# Binding a Marinomonas thioesterase with a minibinder

How does a small helical protein hold on to a surface that is partly greasy and partly polar? That was the problem posed by this site on a thioesterase from Marinomonas, where hydrophobic side chains lay near charged groups and loop backbone. Covering a nonpolar group is generally favorable, but a polar group stripped of water needs a new partner.

The target sequence: MRTKITQKHRLFCLPSAGSSASMYRHWDEKLTEVQVTPIEYPGRGARFSAPYAKSIKSLAQEVANTIIREMTNEETPNFSLFGHSLGALVSWEVCLELDRKQYSLPQSLWVSARKAPHFKPSAERRSDLSDKDLLSLLNNMGGTPAELLAAPEFQALMLPIVRADFKLHDNYLYDREHNGTPRLAIPIIALGGKADEQVPYDTLREWQQYTTTGFEQFEFSGGHFYLQEPDFLDWLQGKLPLLNN

The starting binder, 69 residues long: IDAAQRQSYRELAELLRRHGLGQLALAALSIGRDADAGAMDEFGREAYEVLLKFGERYDPELIAEIRRR

Structure prediction before any mutation:
Amino acid sequence: MRTKITQKHRLFCLPSAGSSASMYRHWDEKLTEVQVTPIEYPGRGARFSAPYAKSIKSLAQEVANTIIREMTNEETPNFSLFGHSLGALVSWEVCLELDRKQYSLPQSLWVSARKAPHFKPSAERRSDLSDKDLLSLLNNMGGTPAELLAAPEFQALMLPIVRADFKLHDNYLYDREHNGTPRLAIPIIALGGKADEQVPYDTLREWQQYTTTGFEQFEFSGGHFYLQEPDFLDWLQGKLPLLNN
Amino acid sequence: IDAAQRQSYRELAELLRRHGLGQLALAALSIGRDADAGAMDEFGREAYEVLLKFGERYDPELIAEIRRR
């Protein structure tokens, strides 16, 4: 049997709150089995002048449209989604939007460092924190070097972005009773850091309820930003041949 | 905008990118596209000034040259 595959599998990568597509820089250098396509949210990076997204659902609709445009010349769209933290939740909503549009679903959904959608946000709204308390929260999460967090220039550019993205998360309501419990025929791979106090293993496992086809869960040393370590990308590189059937 | 100004946005972006500030580098390029299209507003000008101050931390001579353009 001859294979017709001349195109690499596409991996669309969705950033965490306050991040940009640059969170995934160098992934294309290390992940040779896929074409890495980082997603840029409005209001940062290459889209700095675009108005902030208003909701996770509207952001997911925009990302779904981007994926459809990116895959326009593909006879059979061949892609997966990878989302970290906020990006995991946005990625799930993208899958729901693609399903509603009757478009091709991703071959797999990779959800990193975020509880399943039905876990409500904490009662404390992160988007309402003072600048001081927001900086303290970011420092404790460990994704941004302390010298950058201390720089007034960084704070001036980045705190509005972080606050806007936390507002998306704080306002997200997943209502099973009103909308049912959507399960999609998409394998879900849930990933997390062993030291991530925000995402206990049992809450990450709950992503299994959202798939009809398959579920795997993996943990790595490190915290909420465990994926910044080189050993994560080495592991992911070994996993990605499974996407190229 | 003229060729020197276009080059200034690219040089600032490359400096920021080399120092691990990829999000800020892409913002510099986005602001440059707005300027080239005649669409830069006061927010964009203020943001550009902040990016220049970041660049000064890494290459003050380049930033001084950019400010003279």

Every structure and every effect on binding described here was a computational prediction, with no measurement behind it. Each trial made replacements in the reference, meaning the best design so far, and was ranked against it.

## The binder's second and third helices

Trial 1, R33→F, was predicted to be very harmful. In helix 2, the binder's R33 had donated a hydrogen bond to the backbone of target A46. Phenylalanine cannot do that, which may explain the loss, although the variant could not be placed reliably on the target.

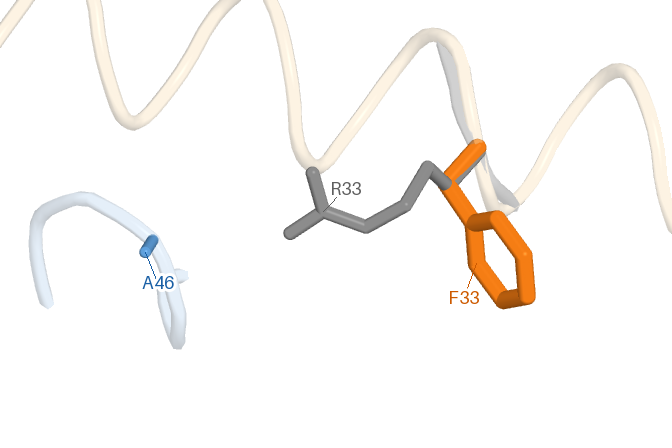
R33→F is overlaid on the reference pose near target A46, with the old side chain gray, the new one orange and the target blue. In every panel, a dashed line is a polar contact in that particular model; the text follows the consensus of the predictions, so the two can differ.

Trial 2 combined Q23→L with F43→L and ranked far worse. The binder's Q23 had rested against target S20, R44 and M158, with a backbone hydrogen bond to S22, while F43 in helix 3 had touched the target's F48. No dependable model emerged, so the cost could have come from losing the amide, the ring or both.

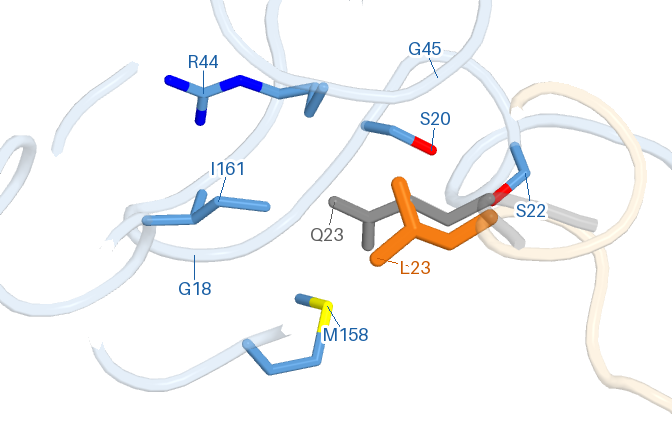
Q23→L is shown among target residues including S20, S22, R44 and M158.

Trial 3, R33→G with V50→M, was predicted to destabilize the complex greatly. Glycine removed the side chain that had reached target A46, and it also tends to loosen helices. Methionine put a long, flexible chain where the binder's V50 had met target E153 and L157. The resulting pose was uncertain, and the effects could not be separated.

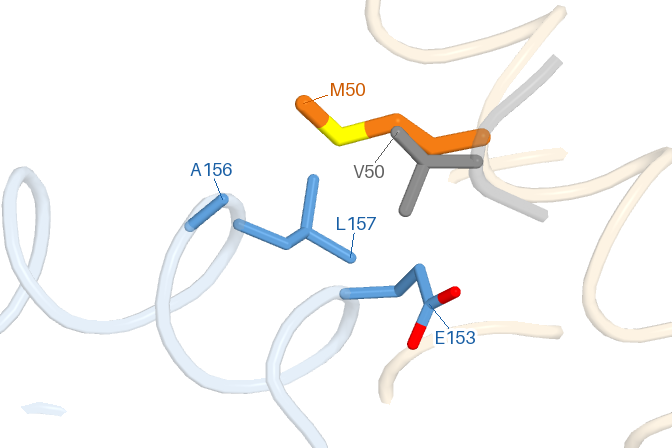
V50→M is shown beside target E153, A156 and L157.

In trial 4, Q23→M and G55→A made predicted binding much weaker. Methionine has roughly glutamine's reach but lacks its amide, perhaps a poor trade near the target's serines. The binder's G55 had made no consistent contact, though a new methyl group could have disturbed the binder's own packing. The model was too uncertain to decide between these explanations.

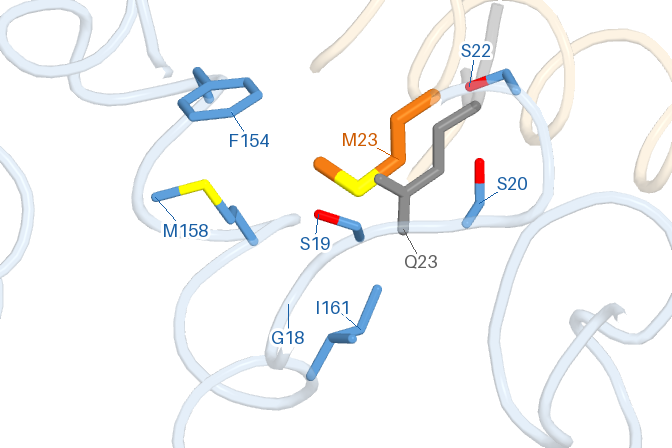
Q23→M is shown with nearby target residues, including S19, S20, S22 and M158.

Trial 5, still working from the starting design, paired D2→T with V50→L and ranked far better. Leucine kept valine's contacts with target E153 and L157 and also reached A156, while binder position 2 had no lasting contact before or after. A closer fit against the target helix was a plausible reason, as was leucine's greater preference for helices, but neither replacement was tested alone. Both entered the reference.

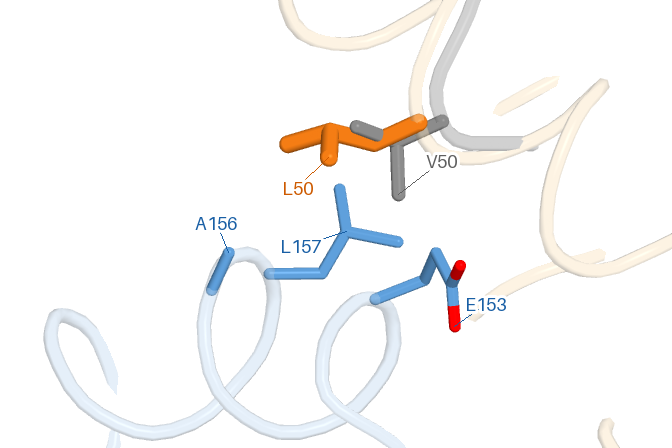
V50→L is shown beside target E153, A156 and L157.

Trial 6, F54→H with R57→Y, was predicted to be severely damaging. The binder's F54 had lain against target L148, A151, E153 and F154, and its R57 had touched A151 and formed a salt bridge with E153. The variant had no trustworthy pose. Tyrosine could not supply the positive charge, and the more polar histidine may have suited that patch less well.

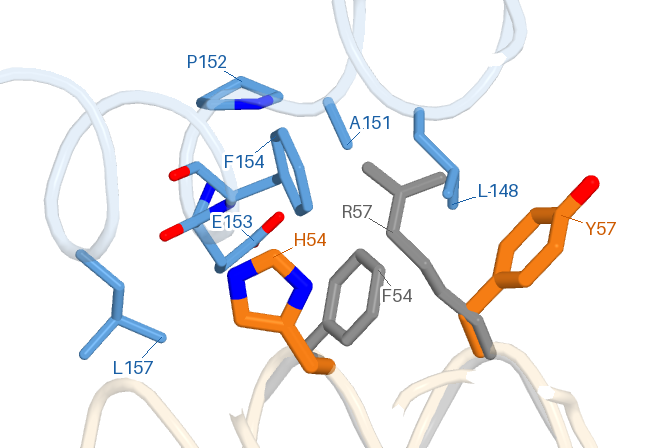
F54→H and R57→Y are overlaid on the reference pose near target L148, A151, E153 and F154.

## Around the target's loops

Trial 7 brought together Q23→L and L26→K, and predicted binding was much weaker. In the reference, the binder's Q23 now also hydrogen-bonded to the backbone of target G18, something a leucine side chain cannot do. Lysine added a positive charge where the binder's L26 had touched target G45. Either change might have mattered, and the binding geometry remained unresolved.

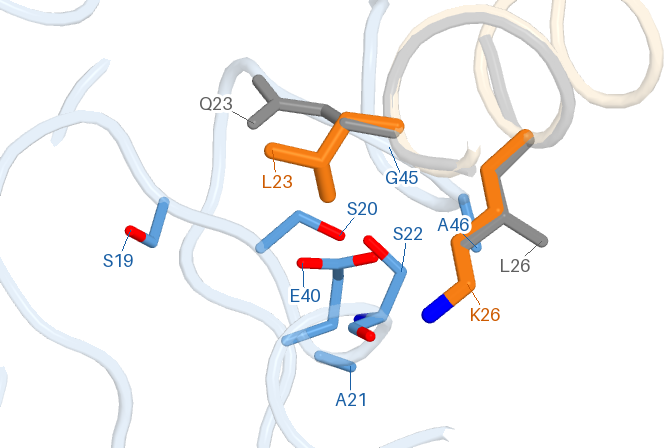
Q23→L and L26→K are overlaid on the reference pose near target S20, S22, G45 and A46.

Trial 8, F43→R, was predicted to be helpful. The binder's phenylalanine had simply leaned on target F48. Arginine preserved that contact and added hydrogen bonds to the target's Y52 and to the backbone of its G43 and F48. It appeared to satisfy both sides of the loop's chemistry, offering a long side chain to the ring and hydrogen-bond donors to the polar groups around it. R43 was carried forward.

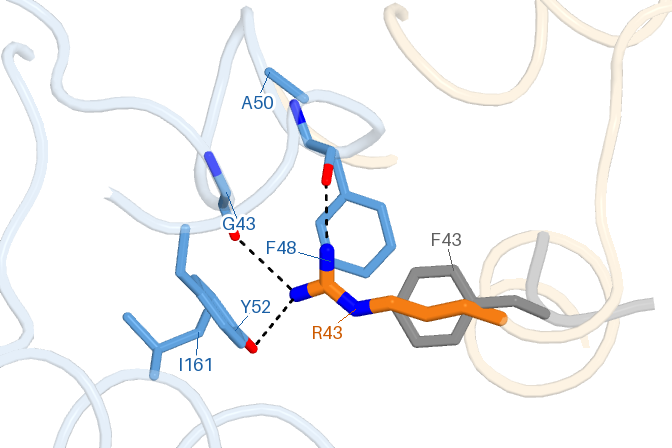
F43→R is shown with target G43, F48, A50, Y52 and I161.

Trial 9, R43→L, ranked worse. Leucine made no persistent contact with the target, and elsewhere the binder's L24 lost touch with target F154. Arginine had thus outranked both an aromatic and an aliphatic side chain, suggesting that reach and hydrogen bonding mattered more here than greasiness. The reference kept R43.

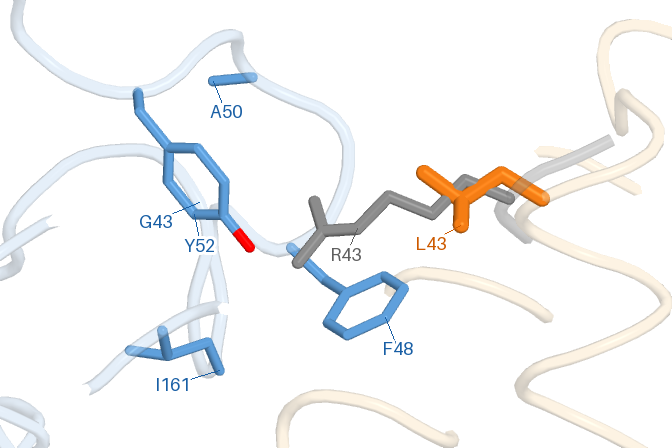
R43→L is shown with target G43, F48, A50, Y52 and I161.

Trial 10, Q23→L with A27→L, was predicted to be strongly destabilizing. Binder position 23 lost its hydrogen bonds and retained only its contact with target M158. Leucine at 27 reached target L157 as well as F48, but its neighbors in the binder let go: L24 of target L157, I31 of target F48, and S30 of its hydrogen bond to the F48 backbone. The added bulk may have shifted helix 2. However, every variant lacking Q23 had fared badly, always with another replacement present, so the blame could not be divided.

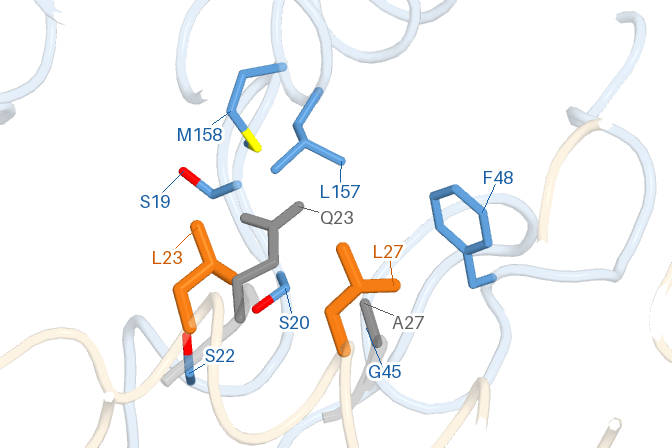
Q23→L and A27→L are shown among target residues including S20, F48, L157 and M158.

## The surfaces facing target G45 and E153

Trial 11 combined L26→D with F54→L and was predicted to be advantageous. Aspartate touched target G45 just as leucine had. At binder position 54, leucine kept the contact with target E153 but gave up L148, A151 and F154. These contacts did not explain the gain, and neither replacement could be credited alone. Both joined the reference.

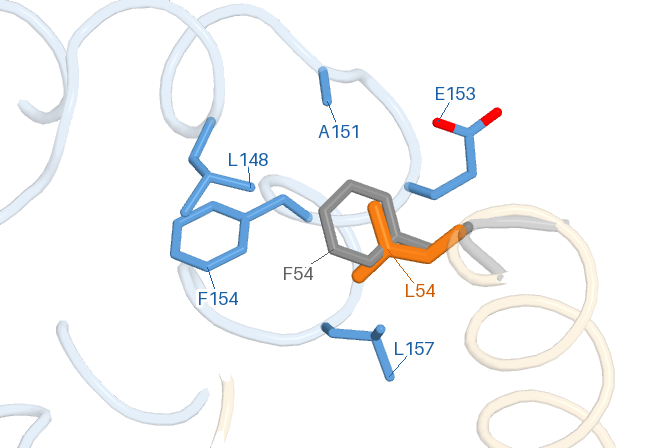
F54→L is shown with target L148, A151, E153, F154 and L157.

Trial 12, A27→E, was predicted to be tolerated, ranking about level with the reference. Alanine had touched only target F48, whereas glutamate also met R44 and G45 and hydrogen-bonded to the G45 backbone. Meanwhile, the binder's Q23 traded target R44 for S19, and its R17 came against the similarly charged target R25. Gains and costs may have cancelled, and alanine stayed.

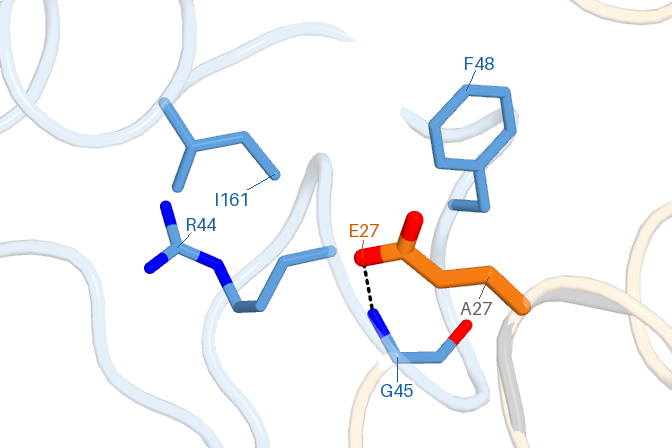
A27→E is shown with target R44, G45, F48 and I161.

Trial 13, A27→N, left predicted binding essentially unchanged. Like alanine, asparagine touched target F48. The binder's Q23 gained a contact with target S19 and a hydrogen bond to the S20 backbone, but lost R44. The binder's D34 lost its hydrogen bond to target S49, and its R17 again approached target R25. Position 27 seemed to accept a polar side chain without profiting from it, and the reference stood.

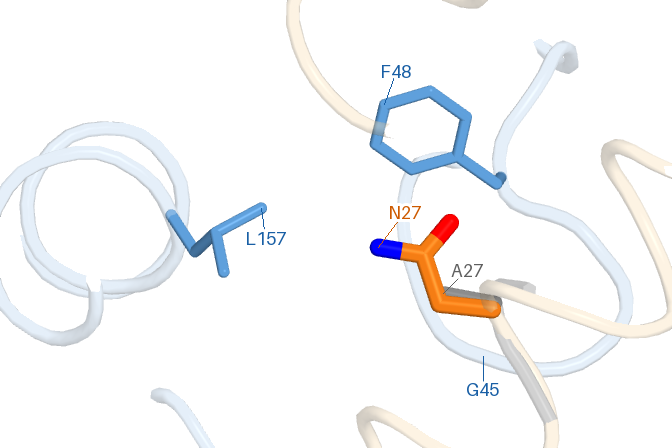
A27→N is shown with target G45, F48 and L157.

Trial 14, D34→L with L54→K, ranked far worse. Leucine could not reproduce the hydrogen bond from binder D34 to target S49. Lysine at 54 might have been expected to pair with target E153, but it also brought charge close to a hydrophobic patch. With no reliable placement of the binder, the cause remained open.

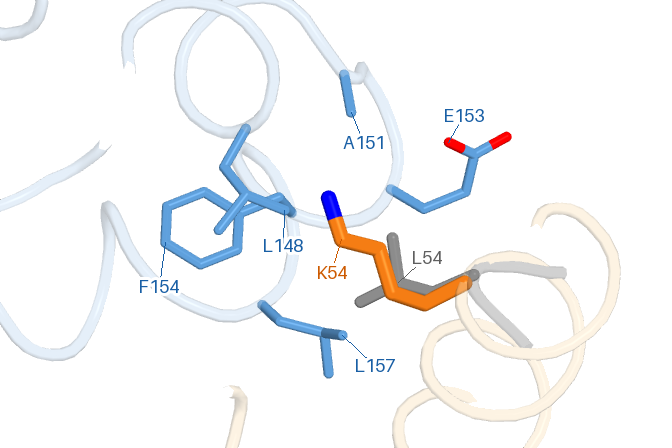
L54→K is overlaid on the reference pose near target L148, A151, E153, F154 and L157.

Trial 15, A27→W with R33→M, was predicted to be harmful. Tryptophan spread across target F48, L157 and I161, and the binder's S30 gained contact with F48, but methionine lost the hydrogen bond to target A46. The binder's D34 also released target S49, its R43 lost the bond to target G43 and the packing against F48, and its R17 neared target R25. The extra hydrophobic contact apparently did not repay the disruption along the loop, whichever replacement caused it.

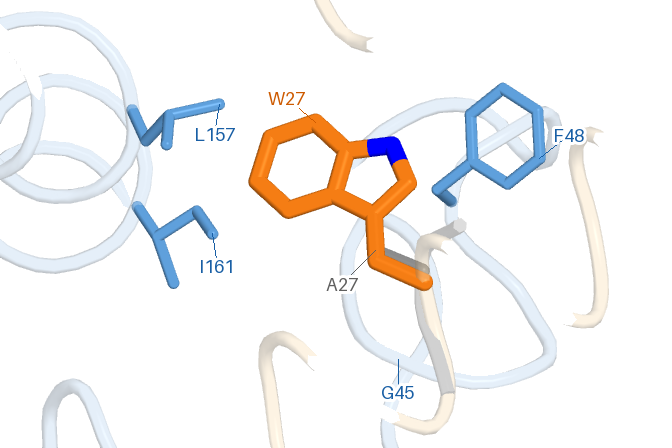
A27→W is shown with target G45, F48, L157 and I161.

## The whole interface

The best design overall came from trial 11. It carried D2→T, L26→D, F43→R, V50→L and F54→L, ranked far better than the start and had a confidently predicted interface.

Its sequence: ITAAQRQSYRELAELLRRHGLGQLADAALSIGRDADAGAMDERGREAYELLLKLGERYDPELIAEIRRR

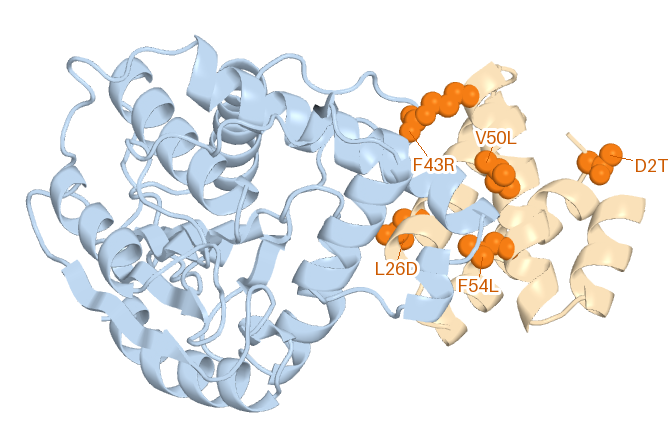
The final complex is shown with the target pale blue, the binder pale orange and the side chains that differ from the start as orange spheres.

So what did this target want? Along its loops, the predictions favored side chains able to form hydrogen bonds, especially to backbone. The clearest case was arginine at binder position 43, which also lay against target F48. The binder's Q23, S30, R33 and D34 supplied further polar contacts, while its A27, I31 and A47 gathered around that same ring.

Toward the target's helical patch, the predictions favored a design with leucines at binder positions 21, 24, 50, 51 and 54, and with R57 pairing with target E153. Support for L50 and L54, as for D26, came only from paired replacements.

The predictions argued against trading the polar side chains at 23, 33, 34 or 43 for hydrophobic ones, with single replacements showing this only at 33 and 43. Position 27 tolerated glutamate or asparagine, but variants with leucine or tryptophan there ranked worse, as did those with histidine or lysine at 54, each alongside another change. Overall, the favored binder covered the target's nonpolar patch while still giving the loop backbone its hydrogen-bond partners.